The target is PCu(A)C, a bacterial copper chaperone. The site considered here combines β-strands bearing methionine, histidine and phenylalanine side chains with neighbouring loops, one of them rich in proline.

Target sequence: MKKFLLLALLSASTLFASNIEVKDAYVRATPPGLPNSAAFMTIENKTDKNIALVKATSDVSKVVELHTHSMTDGVMKMYQVPKIDIPANGETALKPGGFHVMLIGLHKPLKEKENVTITLDFSNGENKTITIPVKTVMDGMMKKDMKKSMKKGMSCGTGKCGSN

The starting binder is a nanobody (VHH) of 122 residues: QVQLQESGGGLVQAGGSLRLSCAASGNIRSNYFMGWYRQAPGKEREFVAGIYSSGSTNYADSVKGRFTISRDNAKNTVYLQMNSLKPEDTAVYYCAVFFLDPFTGVPTEGYWGQGTQVTVSS

Folding the sequences together gives this model.
């Protein structure tokens, strides 16, 4: 009789393997007339097993690809990768100049104050659908927006964004 | 760091013409999209016309056939020839340049001018 209660407790422990967390995610705003953007984020793997991001999808563009940069003979090249590894009990940053999610052939411009939905597929069979903000991150324009009440206004929509 | 200097705005009667100029100075990277945006009072900023470093152009539907973007004599200056102006073209016109990743076309940097007022009277 006591044996069946122990078996039930073991069954409850199988839920631990699903801890993948996405942090600090954003997509770059695009002006009209430019067809591509990129998403950046940090992916934390709270499990004891290595995982990888293997696919990303979104309805905002025709194509979504996982990309990185390499330096070959002094030439920087961006290229598609089949996966992005996230180590067990670790994290991987997708950031400018490194790994990123490319949004190719945008159906509409991506505007600040809007959100983009991206679905991430992981090597362990998990899917995560995230809603992430569109941000203007060009050359410190974001740094200057928060100073409007204390300084003369600067924004990504007015002069010399990031020049100061 | 890039600075953009706009000129050529002003008051014009409907059916008239204006030519806007935008001179860029500073560290101009070789792969870019440069052009004109406009914002009427109470409206969102909208795209007007742009030109890639390759010379390829793009126009908003509302200005096709009336406006022409060009890049003449100085690689760092773009022009907007605005013909057959209408009262609805009244706006502040902003020059912008976006530096692009050469493989993906993703904007990596962006700079805006201060804007120049265009007013079209009936």
């Amino acid at each position: 009789m006591k044996k069946f209660l122990l078996l039930a407790l073991l069954s409850a422990s199988t839920l631990f393997a699903s801890n993948i967390e996405v942090k600090d995610a954003y997509v770059r705003a695009t002006p009209p007339g430019l067809p591509n953007s990129a998403a950046f984020m940090t992916i934390e793997n709270k499990t004891d097993k290595n995982i990888a991001l293997v696919k990303a999808t979104s309805d905002v563009s025709k194509v979504v690809e996982l990309h990185t940069h390499s330096m070959t003979d002094g030439v920087m090249k961006m290229y598609q990768v089949p996966k992005i590894d996230i180590p067990a009990n670790g994290e991987t940053a997708l950031k400018p100049g490194g790994f990123h999610v490319m949004l190719i052939g945008l159906h509409k411009p991506l505007k600040e104050k809007e959100n983009v939905t991206i679905t991430l597929d992981f090597s362990n069979g998990e899917n995560k659908t995230i809603t992430i903000p569109v941000k203007t991150v060009m050359d410190g324009m974001m740094k200057k927006d928060m100073k409007k009440s204390m300084k003369k206004g600067m924004s990504c929509g007015t002069g010399k964004c990031g020049s100061n | 760091q890039v600075q953009l200097q706009e000129s050529g705005g002003g008051l014009v009667q409907a059916g008239g013409s204006l030519r806007l100029s935008c001179a860029a100075s500073g560290n101009i990277r070789s792969n870019y999209f440069m052009g004109w945006y406009r914002q009427a009072p109470g409206k969102e900023r909208e795209f007007v016309a742009g030109i890639y470093s390759s010379g390829s152009t793009n126009y908003a539907d509302s200005v096709k056939g009336r406006f022409t973007i060009s890049r003449d004599n100085a690689k760092n200056t773009v022009y907007l020839q605005m013909n057959s102006l209408k009262p609805e073209d009244t706006a502040v016109y902003y020059c912008a340049v976006f530096f692009l990743d050469p493989f993906t076309g993703v904007p990596t940097e962006g700079y805006w001018g201060q804007g120049t007022q265009v007013t079209v009277s009936s």

Residues are numbered sequentially along each chain, not by an antibody scheme. None of these binders has been made or assayed, and all structures and binding effects are predictions. Each variant is compared with the baseline, the best design up to that point.

The first variant combines F98M, T104V and P107D in CDR3 and ranks worse than the starting design. It gives up an aromatic ring and a hydroxyl, and puts a charge in place of a rigid proline. Neither design can be placed reliably on the target, so contacts cannot explain the result.

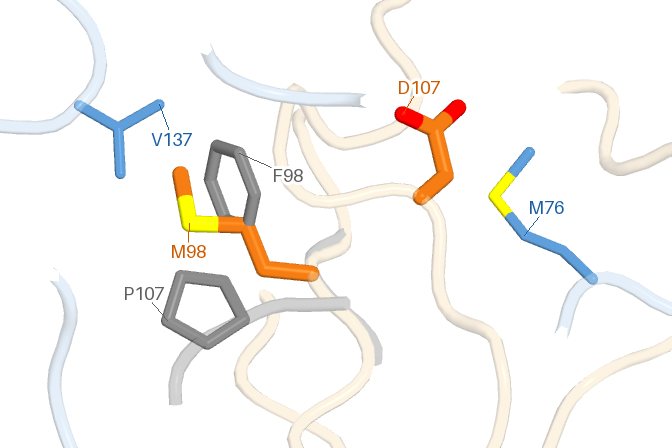
P107D and F98M near target M76 and V137, with the old binder laid onto the new pose, old side chains in gray, new ones in orange and target residues in blue. These views use one predicted model apiece and draw its polar contacts as dashes; the discussion ignores those that don't recur across predictions.

T104Y, G110F and Y111K, also in CDR3, are together predicted to be deleterious. Two small residues become aromatic and a tyrosine becomes a cation, but the binding mode remains uncertain and no single mutation can be blamed.

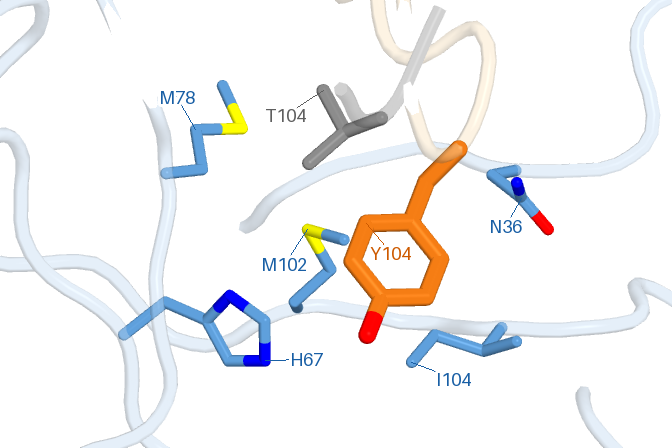
T104Y with target N36, H67, M78, M102 and I104.

A variant carrying T104Y, V106W and G110F ranks worse as well. Large rings can bury considerable surface, yet loading CDR3 with them at these positions yields no well-defined complex.

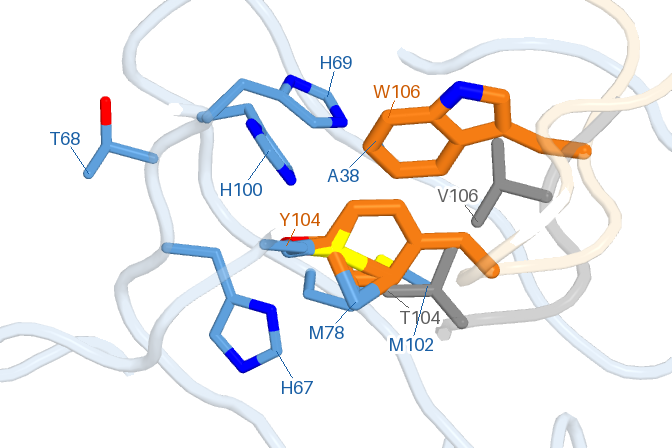
T104Y and V106W with target residues including H69, M78, H100 and M102.

With L100F alone, the nanobody is predicted to bind more weakly. This CDR3 side chain stays hydrophobic while becoming larger and flatter; without a dependable pose, a mismatch of shape is only a conjecture.

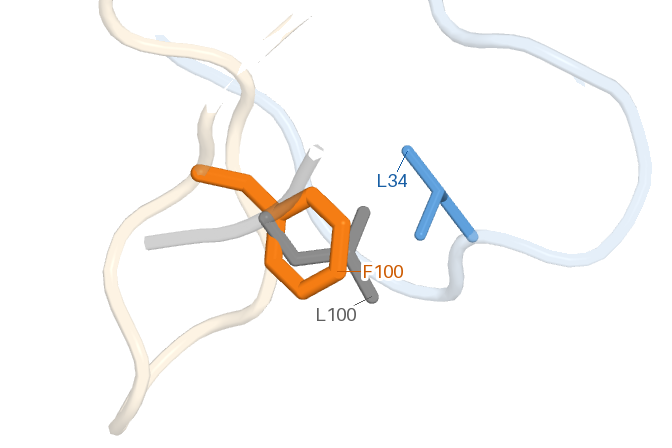
L100F beside target L34.

Combining F33I in CDR1 with D101V and E109Y in CDR3 gives a design that ranks worse. Two acidic groups are removed and a ring becomes a branched chain, but the orientation on the target is still unresolved. The starting design remains the baseline.

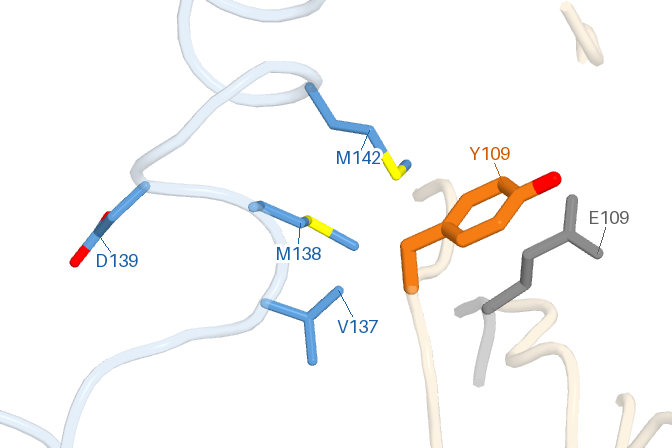
E109Y with target V137, M138, D139 and M142.

D101W, in CDR3, is predicted to be beneficial and is carried forward. Where the aspartate design had no trustworthy placement, the new tryptophan rests against target M78 and P96. A broad indole suits the nonpolar surfaces of methionine and proline, whereas a carboxylate is costly to bury, so the mutation plausibly gives the loop an anchor.

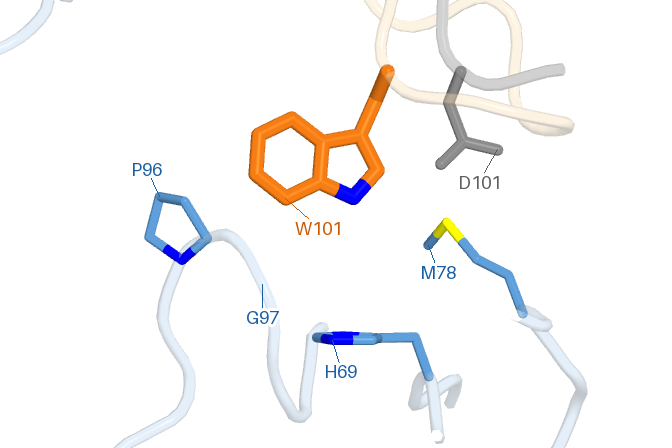
D101W with target H69, M78, P96 and G97.

The next variant adds F33W in CDR1, N58Y in CDR2 and F98Y in CDR3, and ranks far better. Binder F33 touched target L34, while the larger W33 covers both P31 and L34. Binder position 98 keeps target P31 but exchanges L34 for V137 and M138. Binder N58 had a hydrogen bond to the backbone of target G33, a residue that Y58 only grazes.

The pose also shifts. Binder Y52 gains a hydrogen bond to the target G33 backbone, and binder G110 forms main-chain hydrogen bonds with target V137 and D139. Lost are the bond from binder Y37 to the target P32 backbone and the packing of binder F47 and P107 against target G33 and P31, respectively. The gain may reflect both the aromatic packing and the new backbone pairing, and cannot be assigned to one mutation. All three enter the baseline.

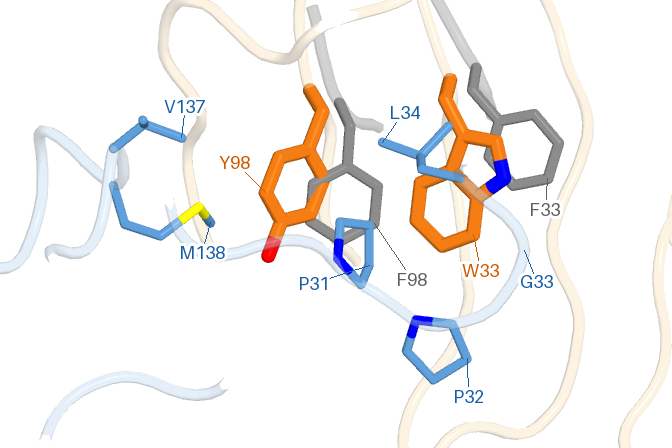
F98Y and F33W with target P31 to L34, V137 and M138.

G105W, in CDR3, is predicted to be strongly deleterious. The glycine lies at the edge of contact with target L34 and N36, and with tryptophan the complex is no longer modelled reliably. The indole may be too bulky for this part of the loop.

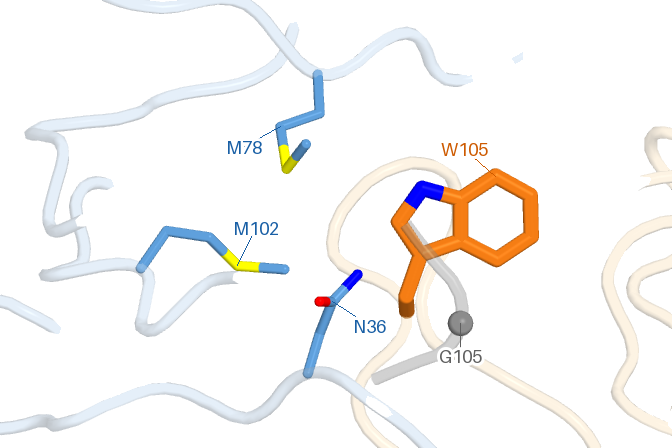
G105W with target N36, M78 and M102.

P107W, further along CDR3, ranks far worse. The proline lies against target T30 and L34 while its backbone hydrogen-bonds to target R28. Tryptophan instead meets target P31 and L34 in a different pose, without that bond. A compact, conformationally restricted residue seems to matter more here than added hydrophobic area.

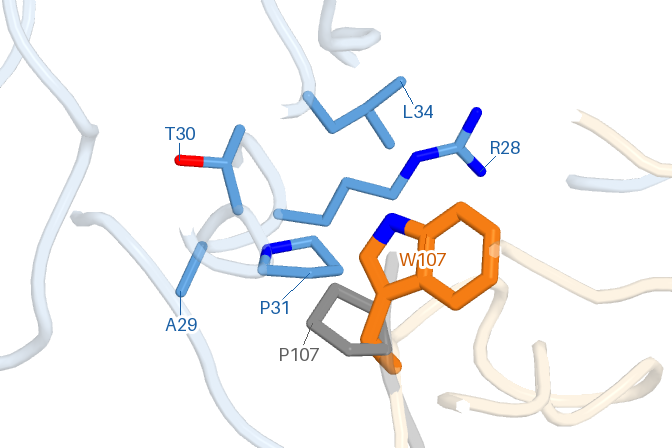
P107W with target R28 to P31 and L34, the old binder laid onto the new pose.

The CDR3 variant G110S is predicted to bind much more weakly. The baseline glycine pairs with the main chain of target V137 and D139, whereas the serine design has no dependable pose. Such pairing may need the close approach or the backbone angles that glycine allows, making even a small side chain costly.

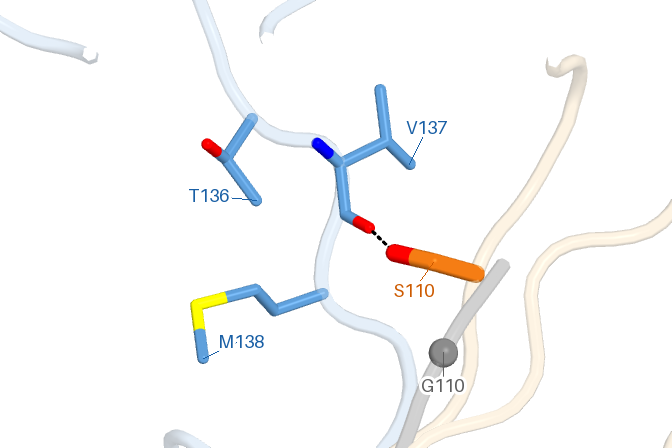
G110S with target T136, V137 and M138.

Y52N, in CDR2, ranks far better and joins the baseline. The tyrosine had packed against target L34 and hydrogen-bonded to the backbone of target G33, yet the asparagine makes no persistent contact. Binder W33, however, gains a hydrogen bond to the backbone of target P32. One reading is that the smaller residue lets W33 settle against the target loop, so that giving up a contact improves the fit elsewhere.

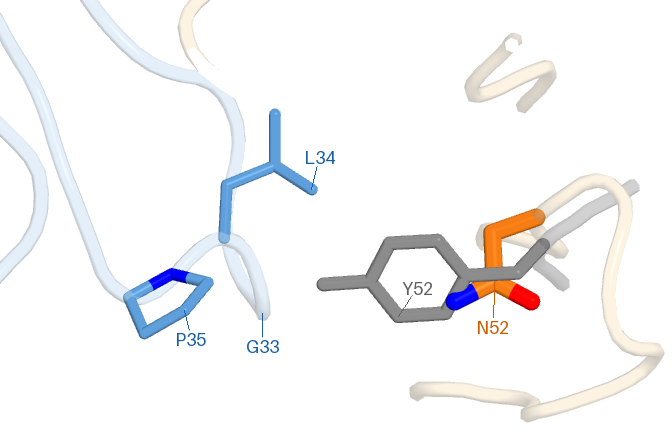
Y52N with target G33, L34 and P35.

On this baseline, P107E is predicted to be highly deleterious. The proline's packing against target T30 and L34, and its backbone bond to target R28, give way to an uncertain binding mode. Glutamate and tryptophan have little in common, so their shared outcome suggests that the proline ring itself is important.

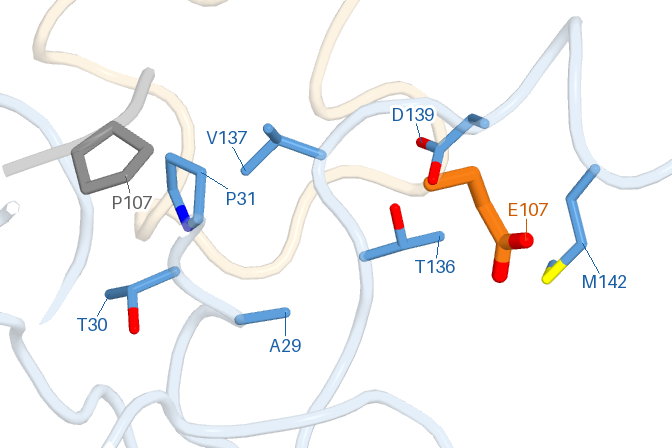
P107E with target residues including T30, P31 and V137, the variant laid onto the earlier design's pose.

G105L is predicted to be neutral and is not retained. Leucine reaches target P35, where glycine only skimmed target L34 and N36, but the new contact brings no evident benefit. The position can therefore accept a side chain, and the penalty for tryptophan probably reflects its size or shape.

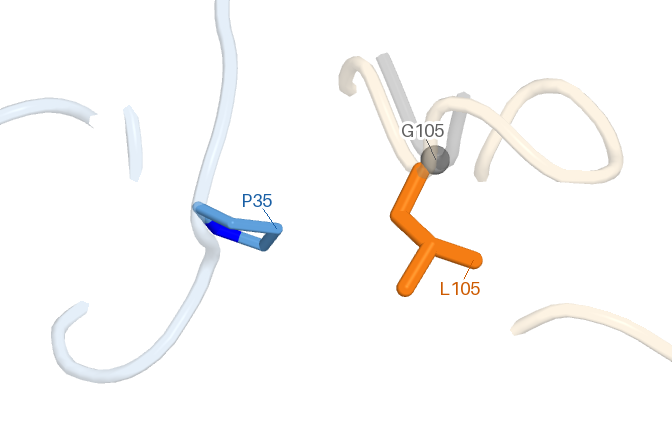
G105L beside target P35.

A variant with W33F in CDR1 and W101D and V106L in CDR3 ranks far worse. Binder F33 contacts target P31 and P32 but loses target L34 and the hydrogen bond to P32, for which a phenyl ring has no donor. Binder W101, by now seated among target F40, H69, M78 and H100, becomes an aspartate with no lasting contact. Binder L106 keeps the valine's contacts with target N36, S37 and M102 and adds A38. Loss of the tryptophans is the likeliest cause, in keeping with the earlier effect of D101W alone, although this variant does not separate the mutations.

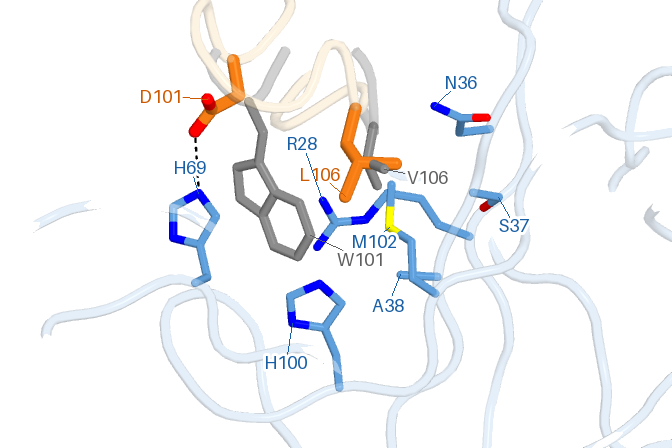
V106L and W101D with target residues including N36, S37, A38, H69, H100 and M102.

With L100I in CDR3, the design is predicted to bind far more weakly. Both isomers touch target L34, but the pose shifts and binder Y98 loses its contact with target M138. Isoleucine branches closer to the backbone and may disturb the loop. Together with L100F on the starting design, this suggests that shape matters here beyond hydrophobicity.

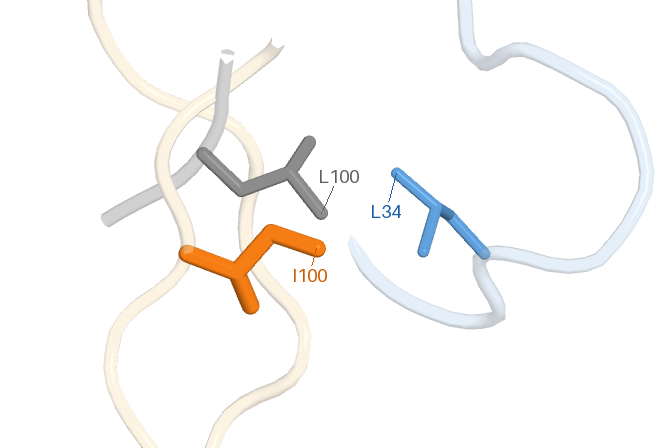
L100I beside target L34.

T104N, also in CDR3, ranks about level with the baseline, which keeps its threonine. Either residue lies against target M78 and M102 and hydrogen-bonds through its own backbone to target N36. A main-chain bond requires no particular side chain, which may explain why one small polar residue can stand in for another.

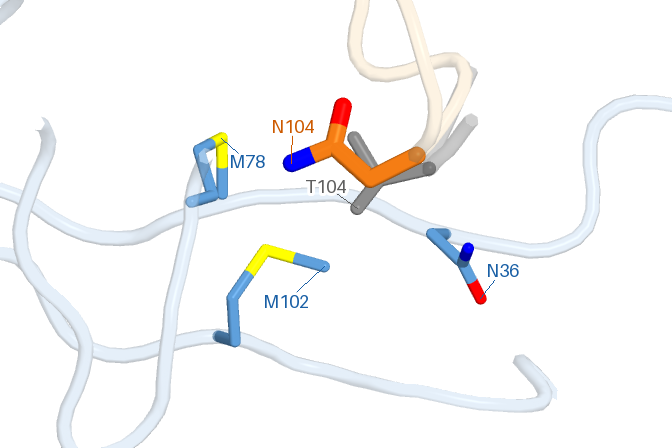
T104N with target N36, M78 and M102.

The best design overall carries F33W, Y52N, N58Y, F98Y and D101W, ranks far better than the start and has a confidently predicted interface. Its sequence is: QVQLQESGGGLVQAGGSLRLSCAASGNIRSNYWMGWYRQAPGKEREFVAGINSSGSTYYADSVKGRFTISRDNAKNTVYLQMNSLKPEDTAVYYCAVYFLWPFTGVPTEGYWGQGTQVTVSS

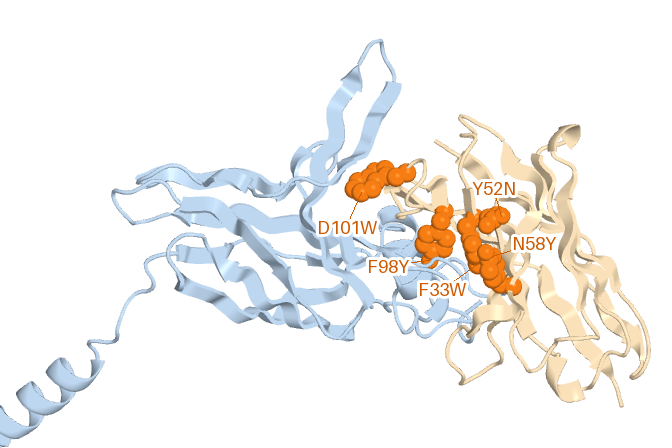
The final complex, with the target in pale blue, the binder in pale orange and the side chains that differ from the start as orange spheres.

Against this target, the predictions favor aromatic anchors on two surfaces. Binder W101 occupies the strand patch formed by target F40, H69, M78 and H100, while binder W33 covers target P31 and L34 and hydrogen-bonds to the P32 backbone, a bond that appears when binder position 52 is asparagine instead of tyrosine. Binder Y98 bridges target P31, V137 and M138, and binder Y58 rests on target G33, although neither tyrosine is assessed alone. Framework residues F47 and W112 add contacts with target P32 and M138, respectively.

Around these anchors, the predictions favor preserving the shape of CDR3: leucine at 100, proline at 107 and glycine at 110, whose backbone pairs with target V137. Binder V106 lies against target N36, S37 and M102, position 104 accepts threonine or asparagine, and position 105 accepts glycine or leucine. The changes to avoid in the binder are aspartate at 101, tryptophan at 105, a bulky or acidic residue at 107, and even such modest substitutions as isoleucine at 100 or serine at 110.